The target was a DUF2384 domain-containing protein from Variovorax, and the sequence used may be only one domain of it. Its binding site combined helices rich in aromatic and aliphatic side chains with their neighbouring loops.

Target sequence: MDQAPTQRPLHDPAGQGTADHRRLAQQLCDVVDGREILSPAKFIEMVGMDLDSFASNAHVHRSTVIRAPGAESIQSHIRTSLQVLAAVTTVSGGALKSAVFWYRNEPLAPFNYKTAESLVAEGRAADVLNLLESYQAGFVG

Starting nanobody (VHH): QVQLVESGGGLVQPGRSLRLSCAASGYNIGIFSVAWYRQAPGKQRELVASITGGGITNYADSVKGRFTISRDNGKNTVYLQMNSLKPEDTAVYYCNVIGGEYWGQGTQVTVSS

Modelled complex:
């Protein structure tokens, strides 16, 4: 794990965001053909979505998810989705279920009421992360 | 454990007003949609009003024009202003983030002459 060049955000006391990201990533780990991957099946279960929705969000056919779960397009999608989910989990005080509900359902006014899930599927995870940082910068506790 | 605490209930005469508060500590509710619900004796809990993180509001037909939901993210608090109260508004009022599993004790509102 590479931590050298990265500084912690001021509003993340005790490194809560890093711990949440690590915990969620560990829940998604699987070994396929002797290689460690982030499991689409475990991600689907964590988020409460279905295979067709996952495949649509990752821009792949559902058969690719089944037959090639380690494909880079799928792994990249899980990684970016996980970045957002971990950030929301931290804001929610560690409550994954509330974070997942927000991720899938909260209409985000600055982004024409799209959800975080939709924005991640569009390649706009950074916009969601920036929004979450702006909320935390103003929050005192 | 993150908790929302309801307050502001009471006994009032028909036609009067009350303002309910829903306060959080321990996490920032400003990103979440929050809703007020109510439950009268012998009835199921029903949605009264909701407000998104971006401030979009929605109301049950029975309270439109009389109740206003609002939020003050600086105080980490959501409010329900209840005007022109009627006896049928008598209930325990609860707030929660939408999709949240944990419920507080609620605040009793009684509208009676």
């Amino acid at each position: 794990m590479d931590q050298a060049p990265t500084q912690r955000p001021l509003h993340d006391p005790a490194g809560q965001g890093t711990a949440d990201h690590r915990r969620l990533a560990q829940q998604l780990c699987d070994v396929v053909d002797g290689r460690e991957i982030l499991s689409p099946a475990k991600f689907i279960e964590m988020v409460g979505m279905d295979l067709d929705s996952f495949a649509s969000n990752a821009h792949v056919h559902r058969s690719t998810v089944i037959r090639a779960p380690g494909a880079e397009s799928i792994q990249s999608h899980i990684r970016t989705s996980l970045q957002v989910l971990a950030a929301v989990t931290t804001v929610s005080g560690g409550a994954l279920k509330s974070a997942v509900f927000w991720y899938r359902n909260e209409p985000l006014a600055p982004f024409n009421y799209k959800t975080a899930e939709s924005l991640v599927a569009e390649g706009r995870a950074a916009d969601v992360l920036n929004l979450l940082e702006s909320y935390q910068a103003g929050f005192v506790g | 454990q993150v908790q929302l605490v309801e307050s502001g209930g009471g006994l009032v005469q028909p036609g009067r007003s009350l303002r309910l508060s829903c306060a959080a500590s321990g996490y920032n509710i400003g990103i979440f949609s929050v809703a007020w619900y109510r439950q009268a004796p012998g009835k199921q809990r029903e949605l009264v009003a909701s407000i998104t993180g971006g401030g979009i509001t929605n109301y049950a037909d029975s309270v439109k024009g009389r109740f206003t939901i609002s939020r003050d993210n600086g105080k980490n608090t959501v409010y329900l202003q209840m005007n022109s109260l009627k006896p049928e508004d008598t209930a325990v009022y609860y707030c929660n983030v939408i999709g949240g599993e944990y419920w507080g004790q609620g605040t009793q509102v009684t509208v009676s002459s």

Numbering runs sequentially along each chain, without an antibody scheme. The target's helices presented Val91, Ser92, Lys97, Ser98, Phe101, Trp102 and Tyr135, and a loop supplied Glu106, Pro107 and Tyr113. All structures and effects on binding were computed, and none was measured. Each candidate was made from the incumbent, the best design so far, and compared with it.

The first candidate paired G53D in CDR2 with G99Y in CDR3. The backbone of Gly53 had hydrogen-bonded to target Glu106, while Gly99 had grazed target Phe101. Predicted affinity fell sharply. Asp53 kept the backbone bond but put a like charge beside Glu106, Tyr99 pressed against target Lys97, Ser98 and Phe101, and the binder shifted. Repulsion, added bulk or both could have been responsible.

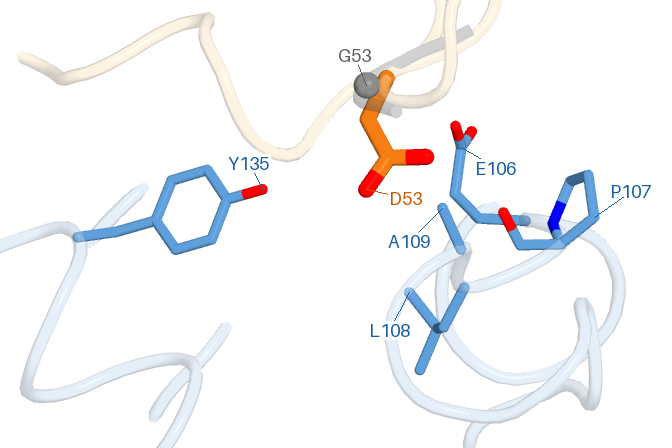
The G53D swap, with the old residue in gray, the new in orange, and target residues including Glu106 and Tyr135 in blue. The close-ups each come from a single predicted structure, whose polar contacts are dashed; some don't hold up in repeat predictions, and the text doesn't count them.

Next came N28I in CDR1 with E101D in CDR3. Asn28 had hydrogen-bonded to the backbone of target Tyr135 and touched Phe139, and Glu101 had formed a salt bridge with target Lys97. The pair scored above the starting design and became the incumbent. Ile28 lay against target Val91 and Gln136, bonding backbone to backbone with Val91, while Asp101 retained the bridge. A nonpolar side chain plausibly suited the patch around Val91, although neither swap was tested alone.

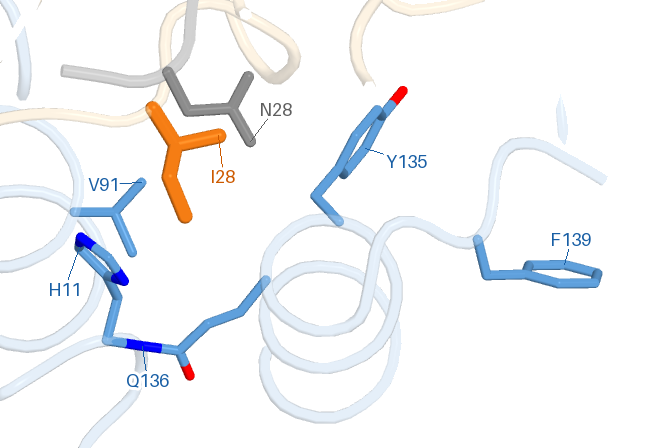
N28I among target Val91, Tyr135, Gln136 and Phe139.

G53S altered a glycine whose backbone now bonded to target Glu106 and Tyr135. Predicted affinity rose, and the swap was kept. Ser53 preserved the backbone bond to Glu106, rested against that residue and added a side-chain hydrogen bond to it. A small, neutral hydroxyl group appeared to be a good partner for the carboxylate.

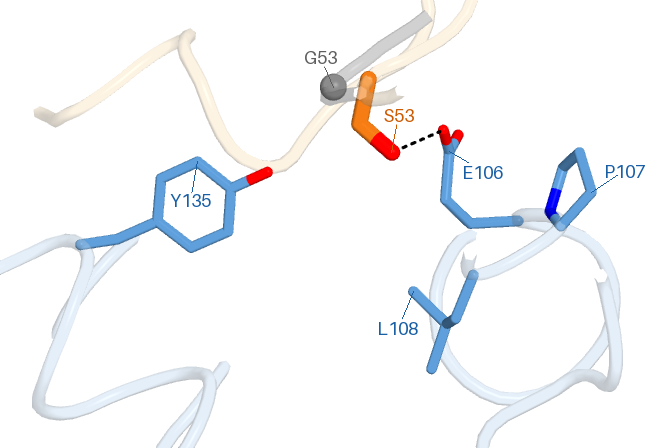
G53S beside target Glu106, Pro107, Leu108 and Tyr135.

In CDR3, I98N replaced an isoleucine that lay against target Phe101. The result was a large predicted loss. Asn98 hydrogen-bonded to the backbone of target Ser98, but the ring contact disappeared, as did the salt bridge from Asp101 to target Lys97. The new bond probably could not repay the lost packing and the cost of removing water from an amide.

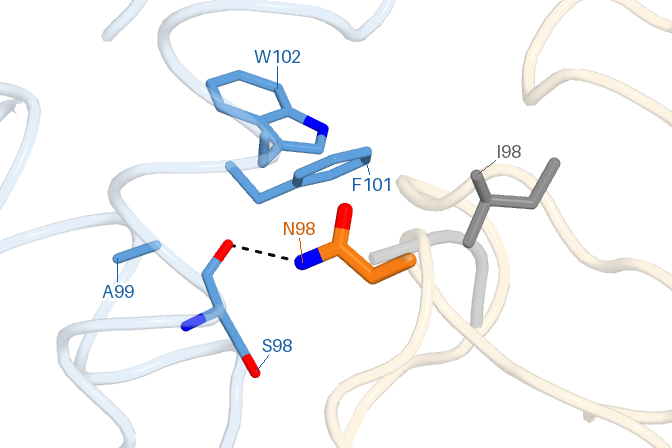
I98N with target Ser98, Phe101 and Trp102.

S53I exchanged the serine bonded to target Glu106 for a branched hydrocarbon. This candidate scored far below the incumbent. Its binding arrangement could not be modelled reliably, so blaming the missing hydroxyl or the added bulk remained conjecture.

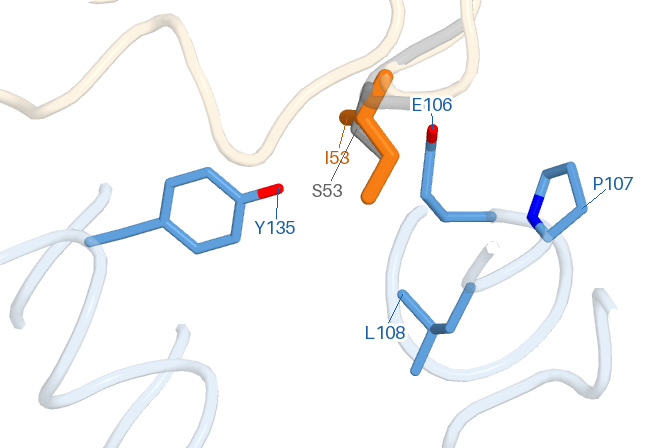
S53I and target Glu106, Pro107, Leu108 and Tyr135.

G99W put an indole where glycine had only brushed target Phe101. Predicted affinity was much lower. Trp99 met Phe101, but binder Ile98 lost its hold on that ring, and Thr52 parted from target Pro107. The large side chain seemed to gain its contact by displacing existing ones.

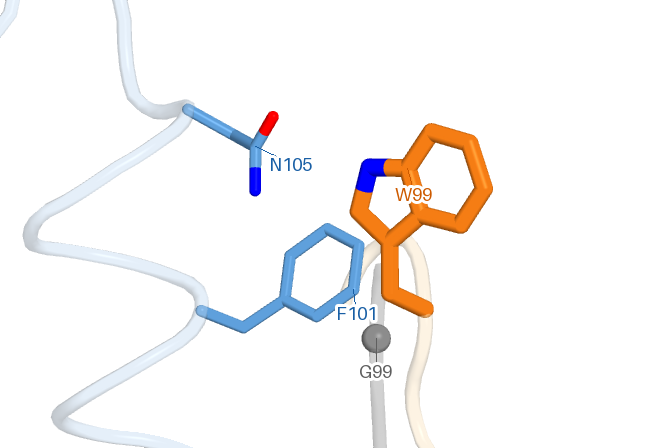
G99W near target Phe101 and Asn105.

At the same glycine beside target Phe101, G99L introduced an aliphatic side chain. Predicted affinity fell. Leu99 reached the ring, while binder Asp101 lost both packing and its salt bridge with target Lys97. Even moderate bulk apparently disturbed the seating of CDR3.

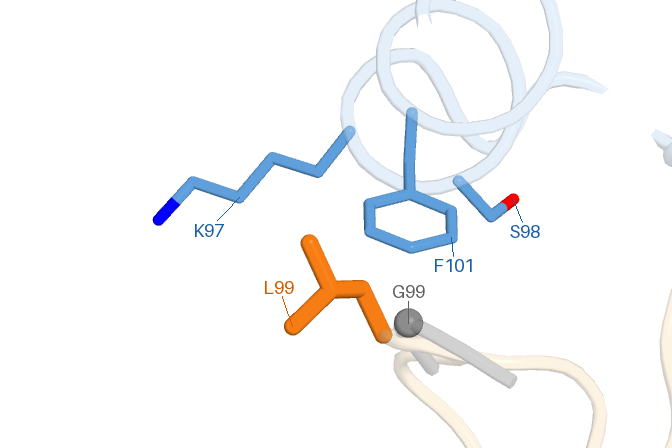
G99L with target Lys97, Ser98 and Phe101.

I56E placed a charge in CDR2, where isoleucine had leaned on target Tyr113. Predicted affinity was essentially unchanged, and the incumbent stayed. Glu56 still lay along the tyrosine and also hydrogen-bonded to it, suggesting that either kind of side chain could serve here.

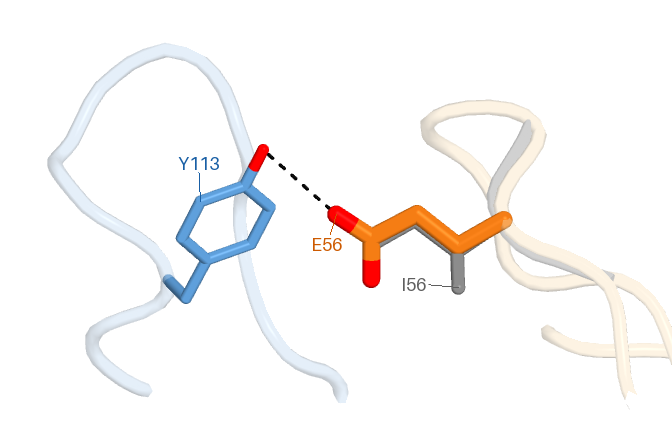
I56E beside target Tyr113.

In CDR1, Y27N substituted a small amide for the tyrosine resting on target Ser92. The candidate scored below the incumbent. Asn27 bonded to the backbone of target Tyr135, but Ile28 lost packing with target Gln136 and Phe139, as did Ser53 with target Glu106. The ring may have helped position the binder's loops.

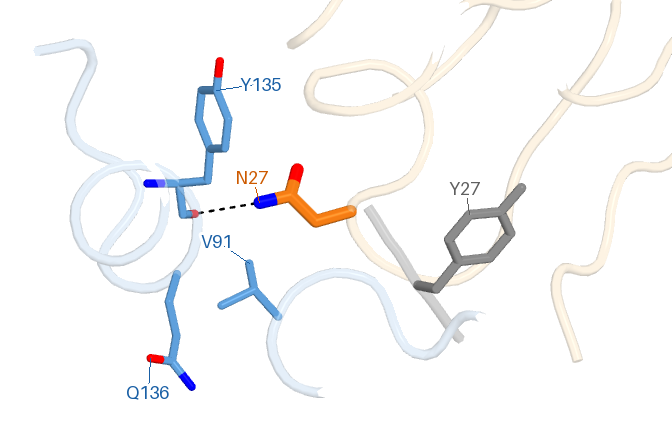
Y27N with target Val91, Tyr135 and Gln136, the old binder superimposed on the new pose.

Y27F removed only the hydroxyl from that tyrosine next to target Ser92. It brought a predicted gain and was carried forward. Phe27 kept the Ser92 contact, framework Val2 reached target Gly93, and binder Tyr102 met target Ala95 and bonded to the Ser92 backbone. Asp101 ceased to pack against target Lys97. Losing the hydroxyl may have let the neighbouring binder residues settle closer.

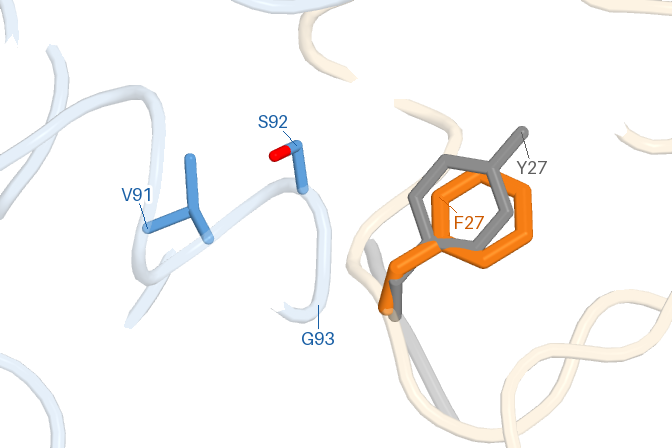
Y27F against target Val91, Ser92 and Gly93.

G54L enlarged a CDR2 glycine that had scarcely reached target Ala109. Predicted affinity fell steeply. Leu54 contacted Ala109 and Tyr113 of the target, but Thr52 came away from target Pro107. The turn may have depended on glycine's small size or backbone freedom.

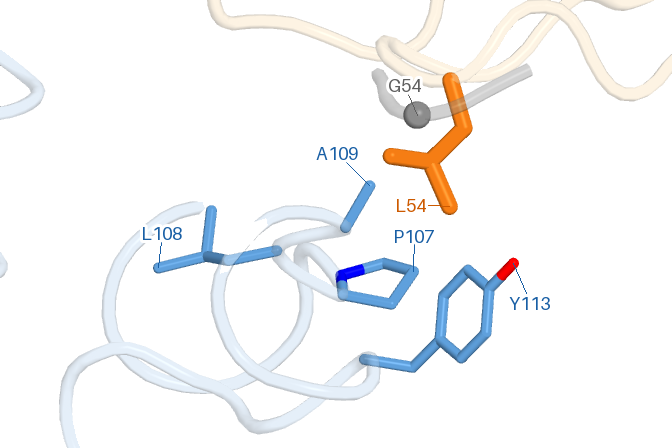
G54L among target Pro107, Ala109 and Tyr113.

Another candidate combined I28L and G99R. Ile28 had nestled among target Val91, Tyr135, Gln136 and Phe139, while Gly99 had skimmed target Lys97, Ser98 and Phe101. Together the swaps scored far below the incumbent. Leu28 retained its predecessor's contacts except Tyr135, Arg99 lay on Phe101, and binder Tyr102 lost its bond to target Ser92 and its packing with Ser98. Bulk at position 99 was a likely contributor, given the earlier single swaps, but the effects could not be separated.

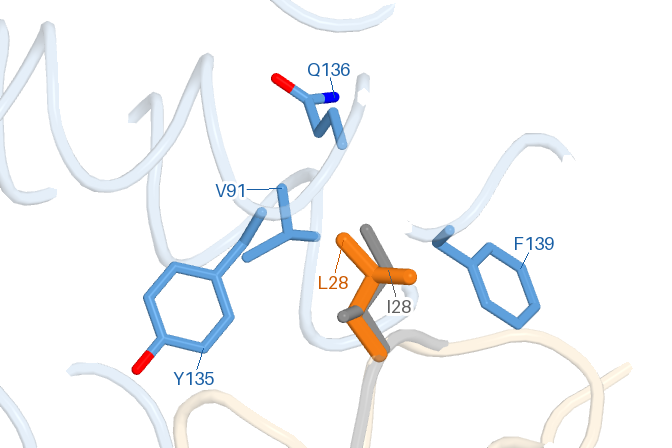
I28L with target Val91, Tyr135, Gln136 and Phe139.

G100L changed the adjacent CDR3 glycine, which had made glancing contact with target Ser98. A large predicted loss followed. Leu100 covered target Ser98 and Phe101, yet binder Val2, Ile31 and Phe32 lost contact with target Gly93, Val91 and Ser98, respectively. The leucine probably acted as a wedge between the surfaces.

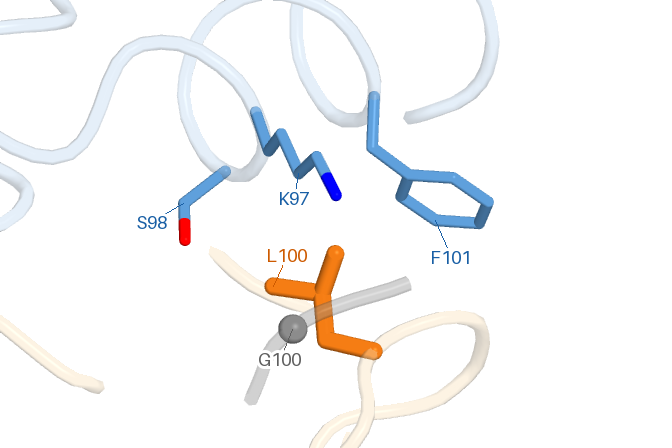
G100L near target Lys97, Ser98 and Phe101.

D101N neutralized an aspartate that by now only brushed target Ser98. The candidate scored about level with the incumbent and was not adopted. Asn101 was equally peripheral, and binder Tyr102 lost contact with target Ala95. The charge seemed to matter little in this arrangement.

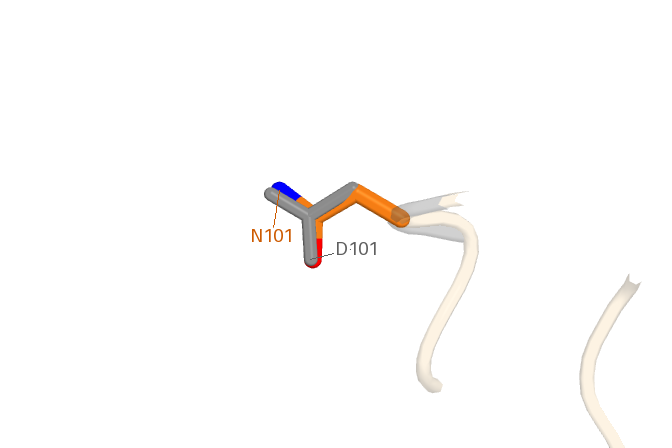
D101N, with no target residue near enough to be drawn.

S53Y set a phenol in place of the serine hydrogen-bonded to target Glu106. Predicted affinity was lower. Tyr53 kept the backbone bond, spread over target Glu106, Leu108, Pro110, Leu131 and Tyr135, and hydrogen-bonded to Tyr135. However, the side-chain bond to Glu106 vanished, along with the links from binder Ile31, Asn76 and Tyr102 to target Leu132, Phe139 and Ser92, respectively. Broader local contact apparently did not offset these losses.

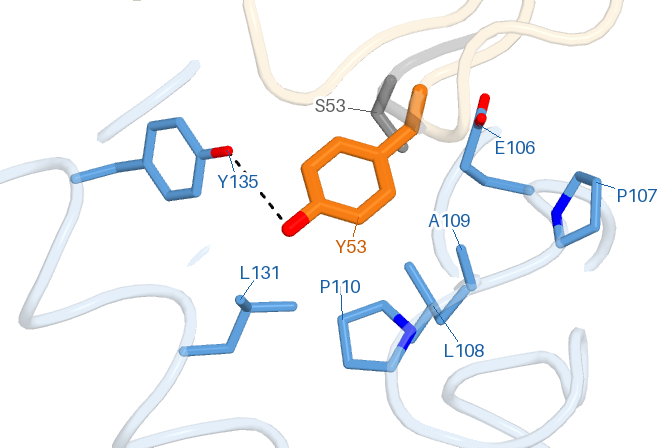
S53Y among target Glu106, Leu108, Pro110, Leu131 and Tyr135.

S33R in CDR1 was tried together with I98V. Ser33 had bonded to target Glu106 through both backbone and side chain, and Ile98 had rested on target Phe101. Predicted affinity was far lower. Arg33 kept the backbone bond, formed a salt bridge with Glu106 and bonded to the backbone of target Asn105, while Val98 still touched Phe101. Binder Asp101 regained contact with target Lys97, and Tyr102 left target Ser98. These contacts did not readily explain the size of the loss or single out either swap.

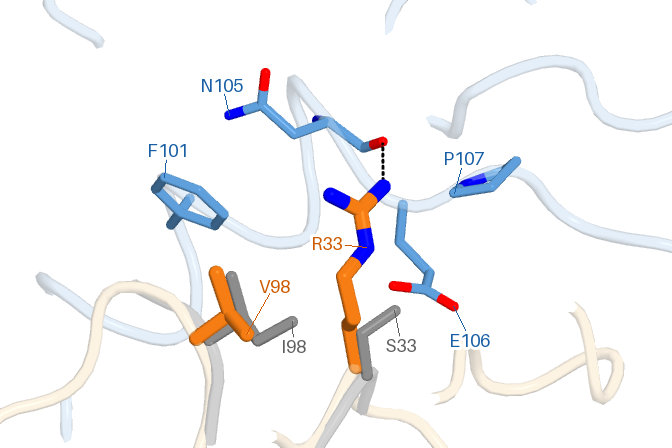
S33R and I98V with target Phe101, Asn105, Glu106 and Pro107.

G30K added a long, charged side chain to CDR1, where glycine had lightly touched target Tyr135. It scored far below the incumbent. Lys30 lay along Tyr135, but Ile31 separated from target Leu132, and Tyr102 lost its interactions with target Ser92 and Ser98. Making room for the lysine may have unsettled the wider interface.

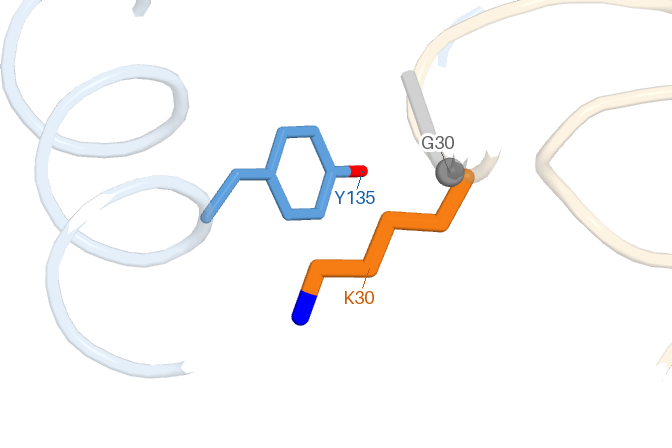
G30K beside target Tyr135.

The best design overall carried Y27F, N28I, G53S and E101D. Its predicted affinity was far higher than that of the starting nanobody, and its interface was modelled with confidence.

Final sequence: QVQLVESGGGLVQPGRSLRLSCAASGFIIGIFSVAWYRQAPGKQRELVASITSGGITNYADSVKGRFTISRDNGKNTVYLQMNSLKPEDTAVYYCNVIGGDYWGQGTQVTVSS

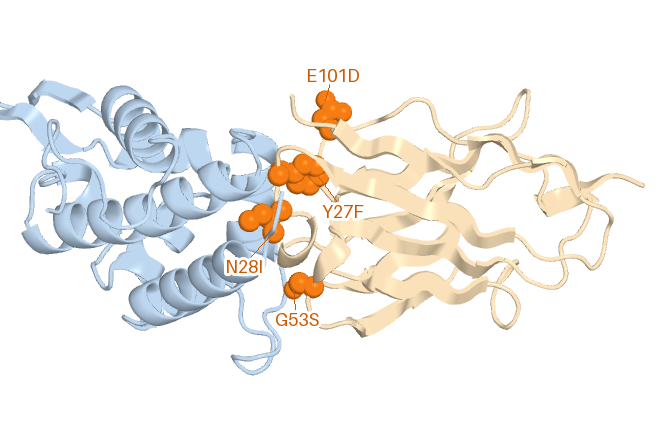
The whole final complex, with the target in pale blue, the binder in pale orange and the side chains that differ from the start as orange spheres.

The predictions favored a binder that laid a nonpolar CDR1 across the target's helices. Position 27 did best with an aromatic ring lacking a hydroxyl, set against target Ser92. Binder Ile28, Ile31 and Phe32 covered the surface around target Val91, Trp102 and Tyr135, although positions 31 and 32 were never varied. Target Glu106 was best met by the small hydrogen-bonding side chains of Ser33 and Ser53, with the clearer evidence at 53. In CDR3, the favored design placed hydrophobic Ile98 on target Phe101 and Tyr102 beside target Ser92, Ala95 and Ser98. Binder position 56 accepted isoleucine or glutamate, and position 101 aspartate or asparagine.

The predictions disfavored asparagine at binder positions 27 and 98, every side chain larger than serine tried at 53, and added bulk at glycines 30, 54, 99 and 100. Filling those glycine positions always made a new local contact and always cost others elsewhere, so the models favored leaving them small and preserving the fit of the whole interface.